Shaping a small helical binder for a Streptomyces GntR regulator

The surface this binder covers is mostly helical, with exposed leucines set among charged side chains and loops along its edge. It belongs to our target, a GntR family transcriptional regulator from Streptomyces.

The target sequence: MNAGPSAAPRPESMRVLDRACLIVHRHVTTTYPPGASIPSTKQLARALELPEKHVLQGLLRLDALGEIALHTGTLPVRLRPREPHPRDRALHGAVRDRIRAGHYVPEQALPTGLLGAEFGLLPHHVRRALQFLTADGTLRFDAHGPYGPGYYVPAAIAGGESAPDPTAPARGRRREPRR

The starting design, a 71-residue minibinder: MTKEEFKETLEAALFILKDEGKLDDDIDKSVQKLIDKLGGDTDNLDEIYEELDKIWDVLQKKLKKVIDARN

Here is the predicted structure of the unmutated complex.
């Protein structure tokens, strides 16, 4: 009797693909500095000794994660740490502007499905765009929010006075950046 | 790759091909069925992986032409 739905061993082709995607990920993120162009799929396949189709799938994965931007007609580019993916810029800017204008209010959940439809983006593209707003504190992700898991506008700063630029370094939001 | 990463990869490939006007309706429908299987109950992962491998062979050839067209 076979075990559950994933009981069958993964096909050899899938194990090879998984390894290829890890190799592409490691190579791209350790070899090309942010902002650099990444070699063509053919050049990467030759350098890494991998099938072109697996390299391409690895690059699509990196694009989905926001590590690179794939472009038609030009070489891929490794994105900078706080750089929104080029296809996400309109959504990213609009959300920031709407929060600043008060159209999205404190503690509101963002309508991510409607945002995807509005900007012609896939659900994972919307998440990719919003991660940079979460990282800079414009949004917070709450797995247990009052309107379900999602991205929420942070609570307003009390007292009508803007929080002053704190003298504390990095505000303690993370231990320290790594070189 | 996780099931979700495969789904996202297929969606991204379709997105690029649609944007370039290079996506056949038959291919689009076949890939959408696979994406739906990946997003739902996946009791037949072996069948899905075999189907994915076949469809990816077709998709990556079209996609490579579009991505590498001027390089």
């Amino acid at each position: 009797m076979n075990a559950g739905p994933s009981a069958a061993p993964r096909p050899e082709s899938m194990r090879v693909l998984d390894r290829a995607c890890l190799i592409v990920h490691r190579h791209v993120t350790t070899t090309y500095p942010p902002g650099a162009s990444i070699p063509s799929t053919k050049q990467l396949a030759r350098a890494l000794e991998l099938p072109e189709k697996h390299v391409l799938q690895g690059l699509l994965r990196l694009d989905a994660l926001g590590e690179i931007a794939l472009h038609t007609g030009t070489l891929p580019v490794r994105l900078r740490p706080r750089e929104p993916h080029p296809r996400d810029r309109a959504l990213h800017g609009a959300v920031r502007d709407r929060i600043r204008a008060g159209h999205y209010v404190p503690e509101q959940a963002l309508p991510t499905g409607l945002l995807g439809a509005e900007f012609g983006l896939l659900p994972h593209h919307v998440r990719r765009a919003l991660q940079f707003l979460t990282a800079d504190g414009t949004l917070r992700f709450d797995a247990h929010g009052p309107y379900g898991p999602g991205y929420y506008v942070p609570a307003a700063i009390a007292g009508g006075e803007s929080a002053p630029d704190p003298t504390a370094p990095a505000r303690g939001r993370r231990r320290e950046p790594r070189r | 790759m996780t099931k979700e990463e495969f789904k996202e990869t297929l969606e991204a490939a379709l997105f690029i091909l649609k944007d370039e006007g290079k996506l056949d309706d038959d291919i689009d429908k076949s890939v959408q069925k696979l994406i739906d299987k990946l997003g739902g109950d996946t009791d037949n992962l072996d069948e899905i992986y075999e189907e994915l491998d076949k469809i990816w062979d077709v998709l990556q050839k079209k996609l490579k032409k579009v991505i590498d067209a001027r390089n």

The binder meets the target mainly through its first and third helices. Each mutant is made from, and compared with, the best design so far, called the template. All structures and effects here come from computation, not from experiment.

Does predicted binding rise after L63F, in the third helix, where Leu63 rests against the target's Leu56 and Leu60? Yes, it rises. Phe63 keeps both leucines and also reaches target Thr72, so the larger ring probably fills this patch better. The binder's first helix adjusts too, gaining contacts with the target's Leu60, Leu70 and Thr72 backbone, though some contacts elsewhere lapse. This mutant becomes the template.

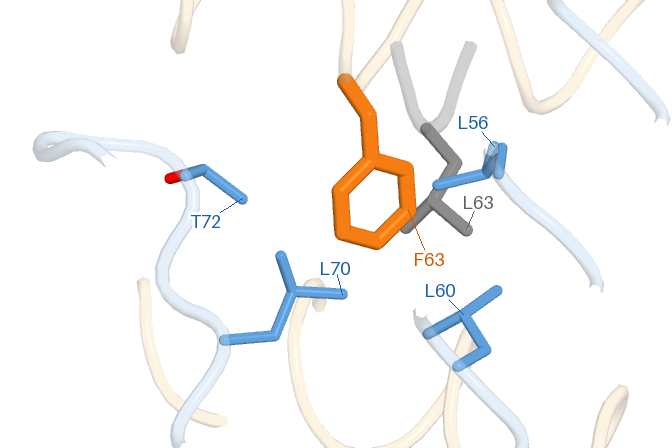
L63F, with the old side chain in gray, the new one in orange, and target Leu56, Leu60, Leu70 and Thr72 in blue. Throughout, dashed lines are the polar contacts of just the one model drawn; the discussion ignores those that don't recur across predictions.

In the binder's first helix, Phe6 lies against target Met14 and Leu17. Is binding diminished in the F6Q mutant? No, it is predicted to be enhanced. Gln6 only grazes target Leu17 and Gln57, while binder Thr9 gains contact with target Arg61. Removing the ring may let the helix settle differently, though the contacts explain little. F6Q joins the template.

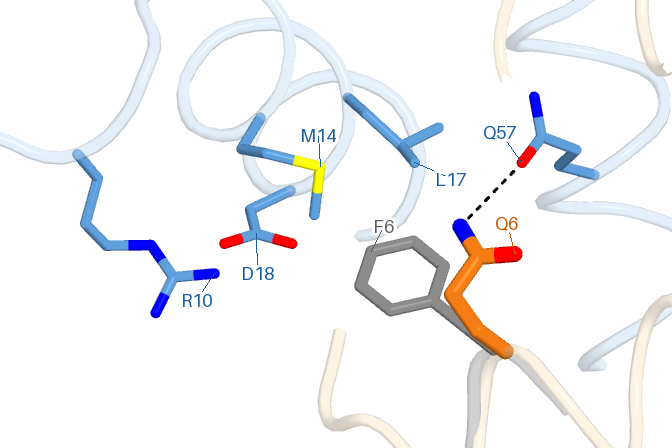
F6Q beside target Arg10, Met14, Leu17, Asp18 and Gln57.

Farther along that helix, Phe15 nestles among the target's Arg87, Leu121, Leu122 and His125. Does F15E damage binding? It does; modelled binding suffers. Of those partners, Glu15 keeps only Leu122. Even with an arginine nearby, a carboxylate seems a poor substitute for a broad nonpolar ring, and Phe15 stays.

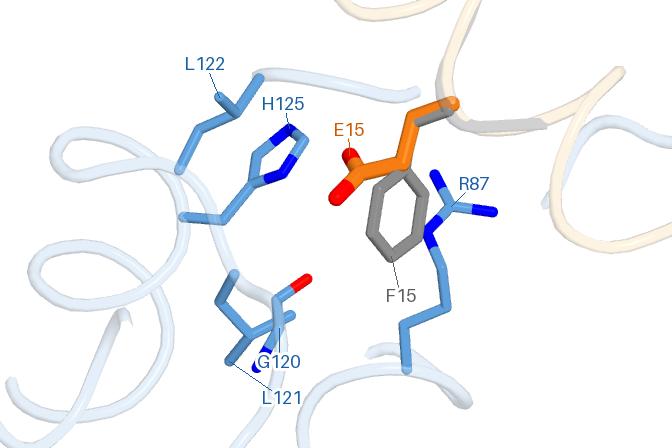
F15E with target Arg87, Leu121, Leu122 and His125.

Glu20, also in the first helix, hydrogen-bonds to the side chain and backbone of target Thr72 and forms a salt bridge with target Arg87. Which binds more strongly, E20T or the template? The template is predicted to, by a wide margin. The mutant cannot be placed reliably on the target. Threonine is uncharged and probably too short to maintain this polar network.

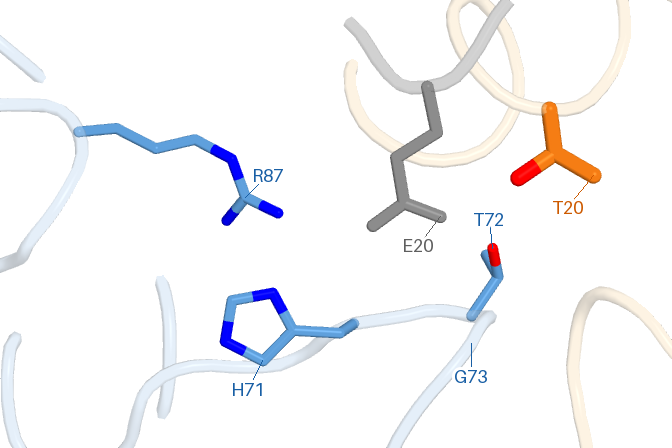
E20T laid onto the template's pose, near target Thr72 and Arg87.

Does binding rise after E20M, which offers a longer side chain than threonine to the target's Thr72 and Arg87? No, computed binding falls steeply, again with no dependable bound structure. Methionine has the reach but no carboxylate, which suggests that glutamate's charge and hydrogen bonding matter beyond its length. The template keeps Glu20.

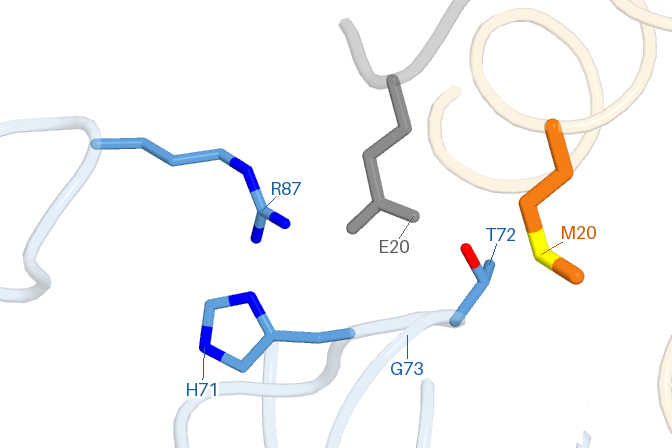
E20M laid onto the template's pose, beside target His71, Thr72, Gly73 and Arg87.

Glu11, on the binder's first helix, leans on target Leu122. Is binding diminished in the E11Q mutant? Yes, it is greatly diminished in the prediction, and the binder's position becomes uncertain. Glutamine is nearly the same shape as glutamate, so the lost charge may be responsible, but a contact with leucine does not explain why.

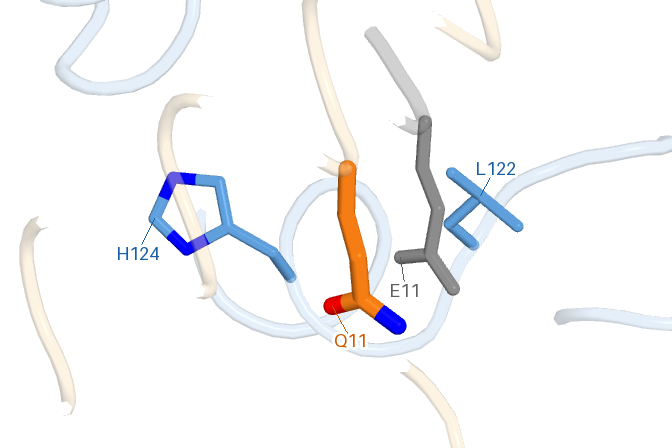
E11Q next to target Leu122 and His124.

Near the end of the binder's third helix, Arg70 has no consistent partner on the target. Does R70Q damage binding? It doesn't; predicted binding is about the same. Gln70 brushes target Gly73 and Thr74, apparently too lightly to matter. The template is left as it is.

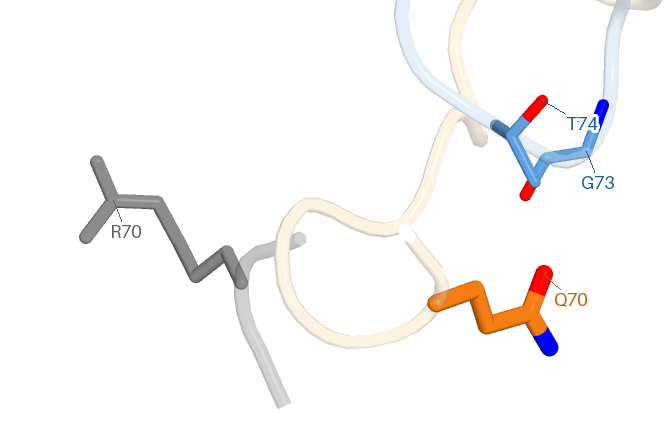
R70Q near target Gly73 and Thr74, with the template laid onto the mutant's pose.

Ala13 points from the first helix toward target Leu60. Which is expected to bind more strongly, A13I or the template? The template, by far. Ile13 still touches that leucine, but binder Thr9 loses target Arg61, and binder Gln60 loses its hydrogen bond to the backbone of target Lys53. A bulky, branched side chain probably crowds a spot suited to a methyl group.

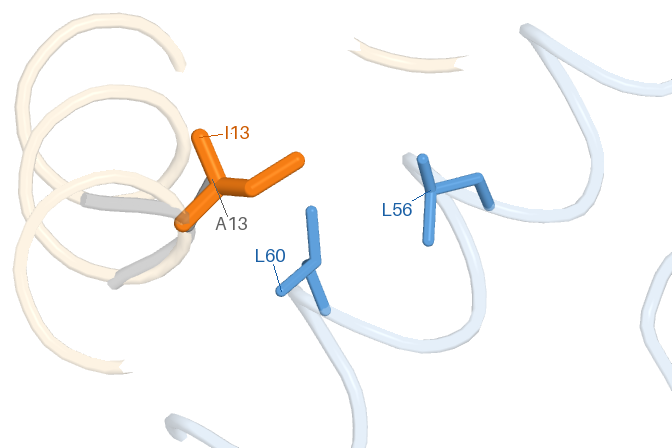
A13I with target Leu56 and Leu60.

Trp56, in the binder's third helix, spreads over target Lys53, Leu56, Gln57 and Leu60 and hydrogen-bonds to that glutamine. Does binding rise after W56T? No, the prediction stays roughly flat. Thr56 gives up the leucines but retains the lysine contact and the hydrogen bond, while binder Glu11 picks up target His124. What is kept and gained may offset the missing ring. Trp56 remains in the template.

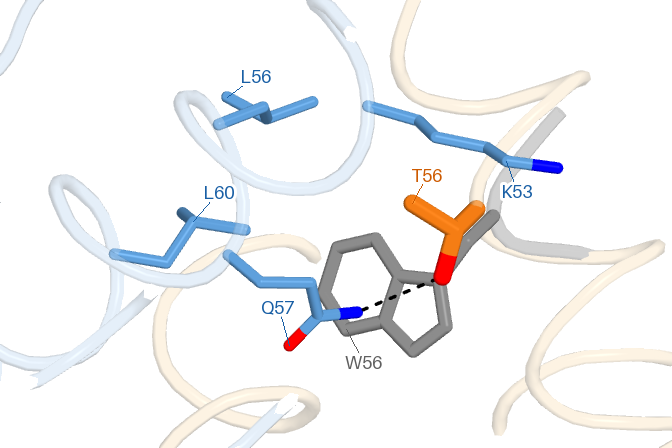
W56T against target Lys53, Leu56, Gln57 and Leu60.

In the current template, Phe63 sits against target Leu56 and Thr72. Is binding diminished in the F63A mutant? Yes, modelled binding is sharply diminished. Ala63 hardly reaches the leucine, and the binder shifts, gaining contacts with target Cys21 and His124 while losing some with target Arg61. With phenylalanine ahead of both leucine and alanine, this position seems to reward nonpolar bulk.

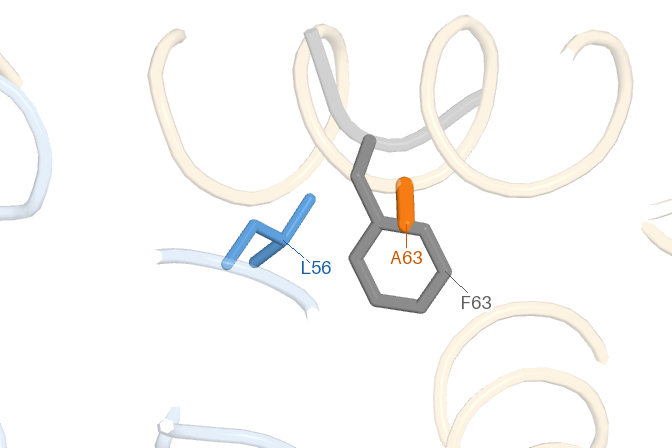
F63A beside target Leu56, with the template laid onto the mutant's pose.

In the loop after the binder's first helix, Lys22 hydrogen-bonds to target Thr72. Does K22F damage binding? It does; predicted binding suffers badly, and no trustworthy arrangement of the complex emerges. A phenyl ring cannot donate that hydrogen bond, and it may also sit poorly in the loop.

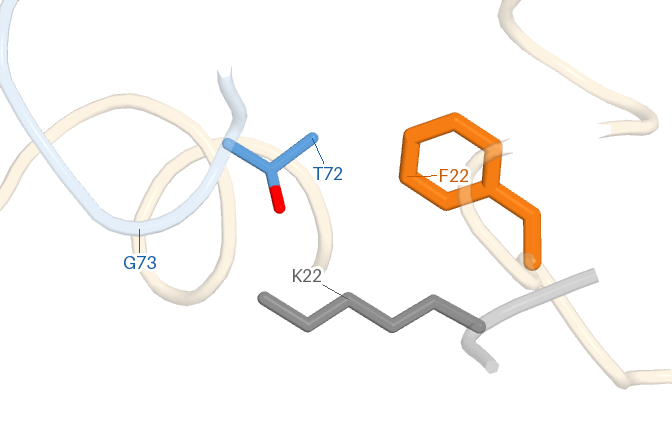
K22F laid onto the template's pose, near target Thr72 and Gly73.

Leu59, in the third helix, makes only glancing contact with target Leu56. Which binds more strongly, L59M or the template? The template is predicted to be much stronger, and the mutant's placement is unresolved. So faint a contact cannot account for this. Perhaps the leucine helps hold the binder's own helices in position.

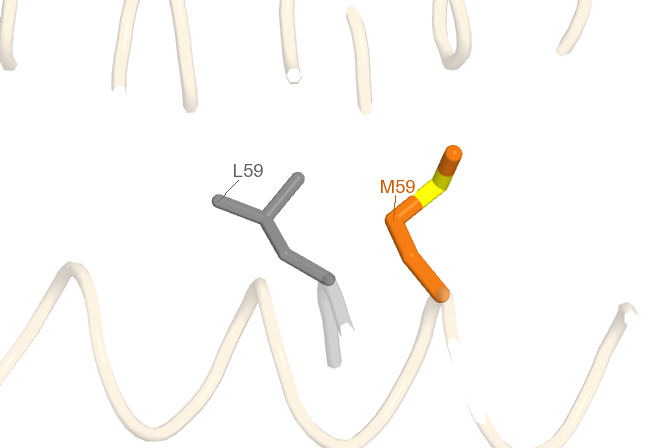
L59M laid onto the template's pose, with no target residue close enough to draw.

Does binding rise after D68N, at a third-helix aspartate that has no lasting contact with the target? No, computed binding stays about level. Asn68 just skims target Ser40, and the charge at this peripheral position appears to matter little. The mutation is not carried forward.

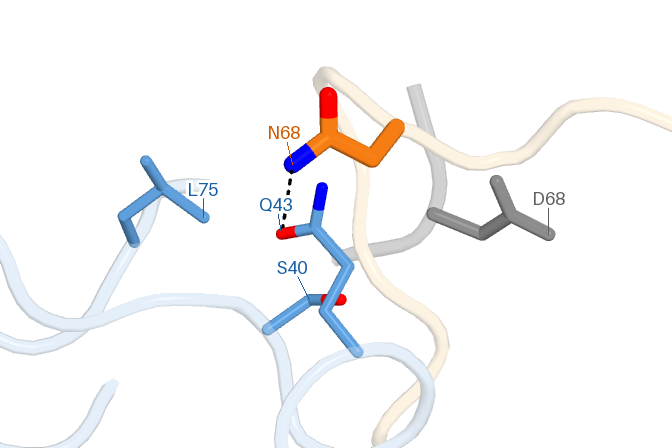
D68N with target Ser40, Gln43 and Leu75, the template laid onto the mutant's pose.

At the binder's amino terminus, Met1 lies against target Arg61 and hydrogen-bonds through its backbone to target Asp18. Is binding diminished in the M1R mutant? Yes, the predicted loss is large. Arg1 finds no stable partner, and the salt bridges from binder Glu8 to target Arg61 and from binder Lys64 to target Glu52 disappear. Repulsion between the new arginine and target Arg61 is a plausible cause.

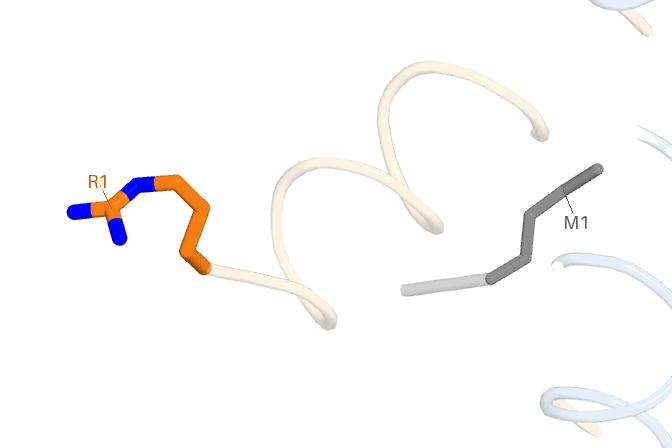
M1R with the template laid onto the mutant's pose and no target residue near enough to draw.

Ile16, in the first helix, touches target Leu70 and Arg87. Does I16V damage binding? It doesn't; predicted binding improves. Val16 keeps only the leucine, but binder Ala12 now meets target Leu60 and Ala64, and binder Glu11 hydrogen-bonds to target His124. Although some other contacts fade, trimming a methyl group may let the helix seat more closely. This mutant becomes the template.

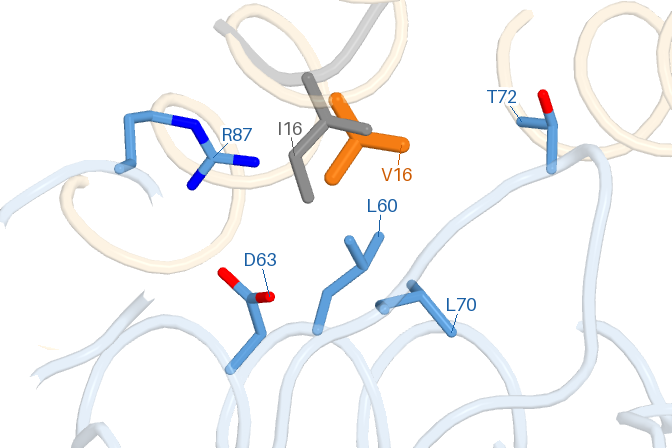
I16V among target Leu60, Asp63, Leu70, Thr72 and Arg87.

The best design overall combines L63F, F6Q and I16V. It is predicted to bind far better than the starting design, and its interface is modelled with confidence.

Its sequence: MTKEEQKETLEAALFVLKDEGKLDDDIDKSVQKLIDKLGGDTDNLDEIYEELDKIWDVLQKKFKKVIDARN

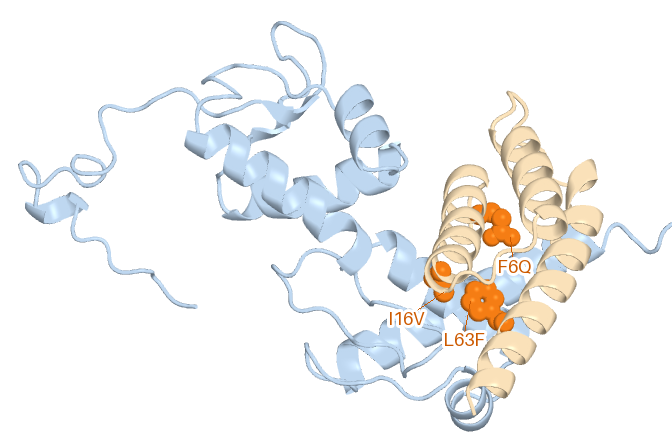
The whole final complex, with the target pale blue, the binder pale orange, and the side chains of F6Q, I16V and L63F as orange spheres.

So what does this target want from a binder? The predictions favor nonpolar side chains sized to their sites. Phenylalanine suits binder position 63, over the target's Leu56, Leu60 and Thr72, and position 15, against the target's Arg87, Leu122 and His125. Smaller residues do better nearby, with alanine at 13 and valine at 16. Bulk is not needed everywhere: glutamine beats phenylalanine at binder position 6, and threonine roughly matches tryptophan at 56.

Around that center, the predictions favor keeping binder Glu20 for hydrogen bonding to target Thr72, and binder Glu11 beside target Leu122 and His124, along with the binder's Met1, Lys22 and Leu59. The final model also pairs acidic binder residues with target Lys53, Arg61 and Arg87, and binder Lys64 with target Glu52. Binder positions 68 and 70 tolerate the neutral replacements tried. The changes to avoid in the binder are removing the carboxylate at 11 or 20, stripping the ring from 15 or 63, crowding 13, and placing phenylalanine at 22, methionine at 59 or arginine at the amino terminus.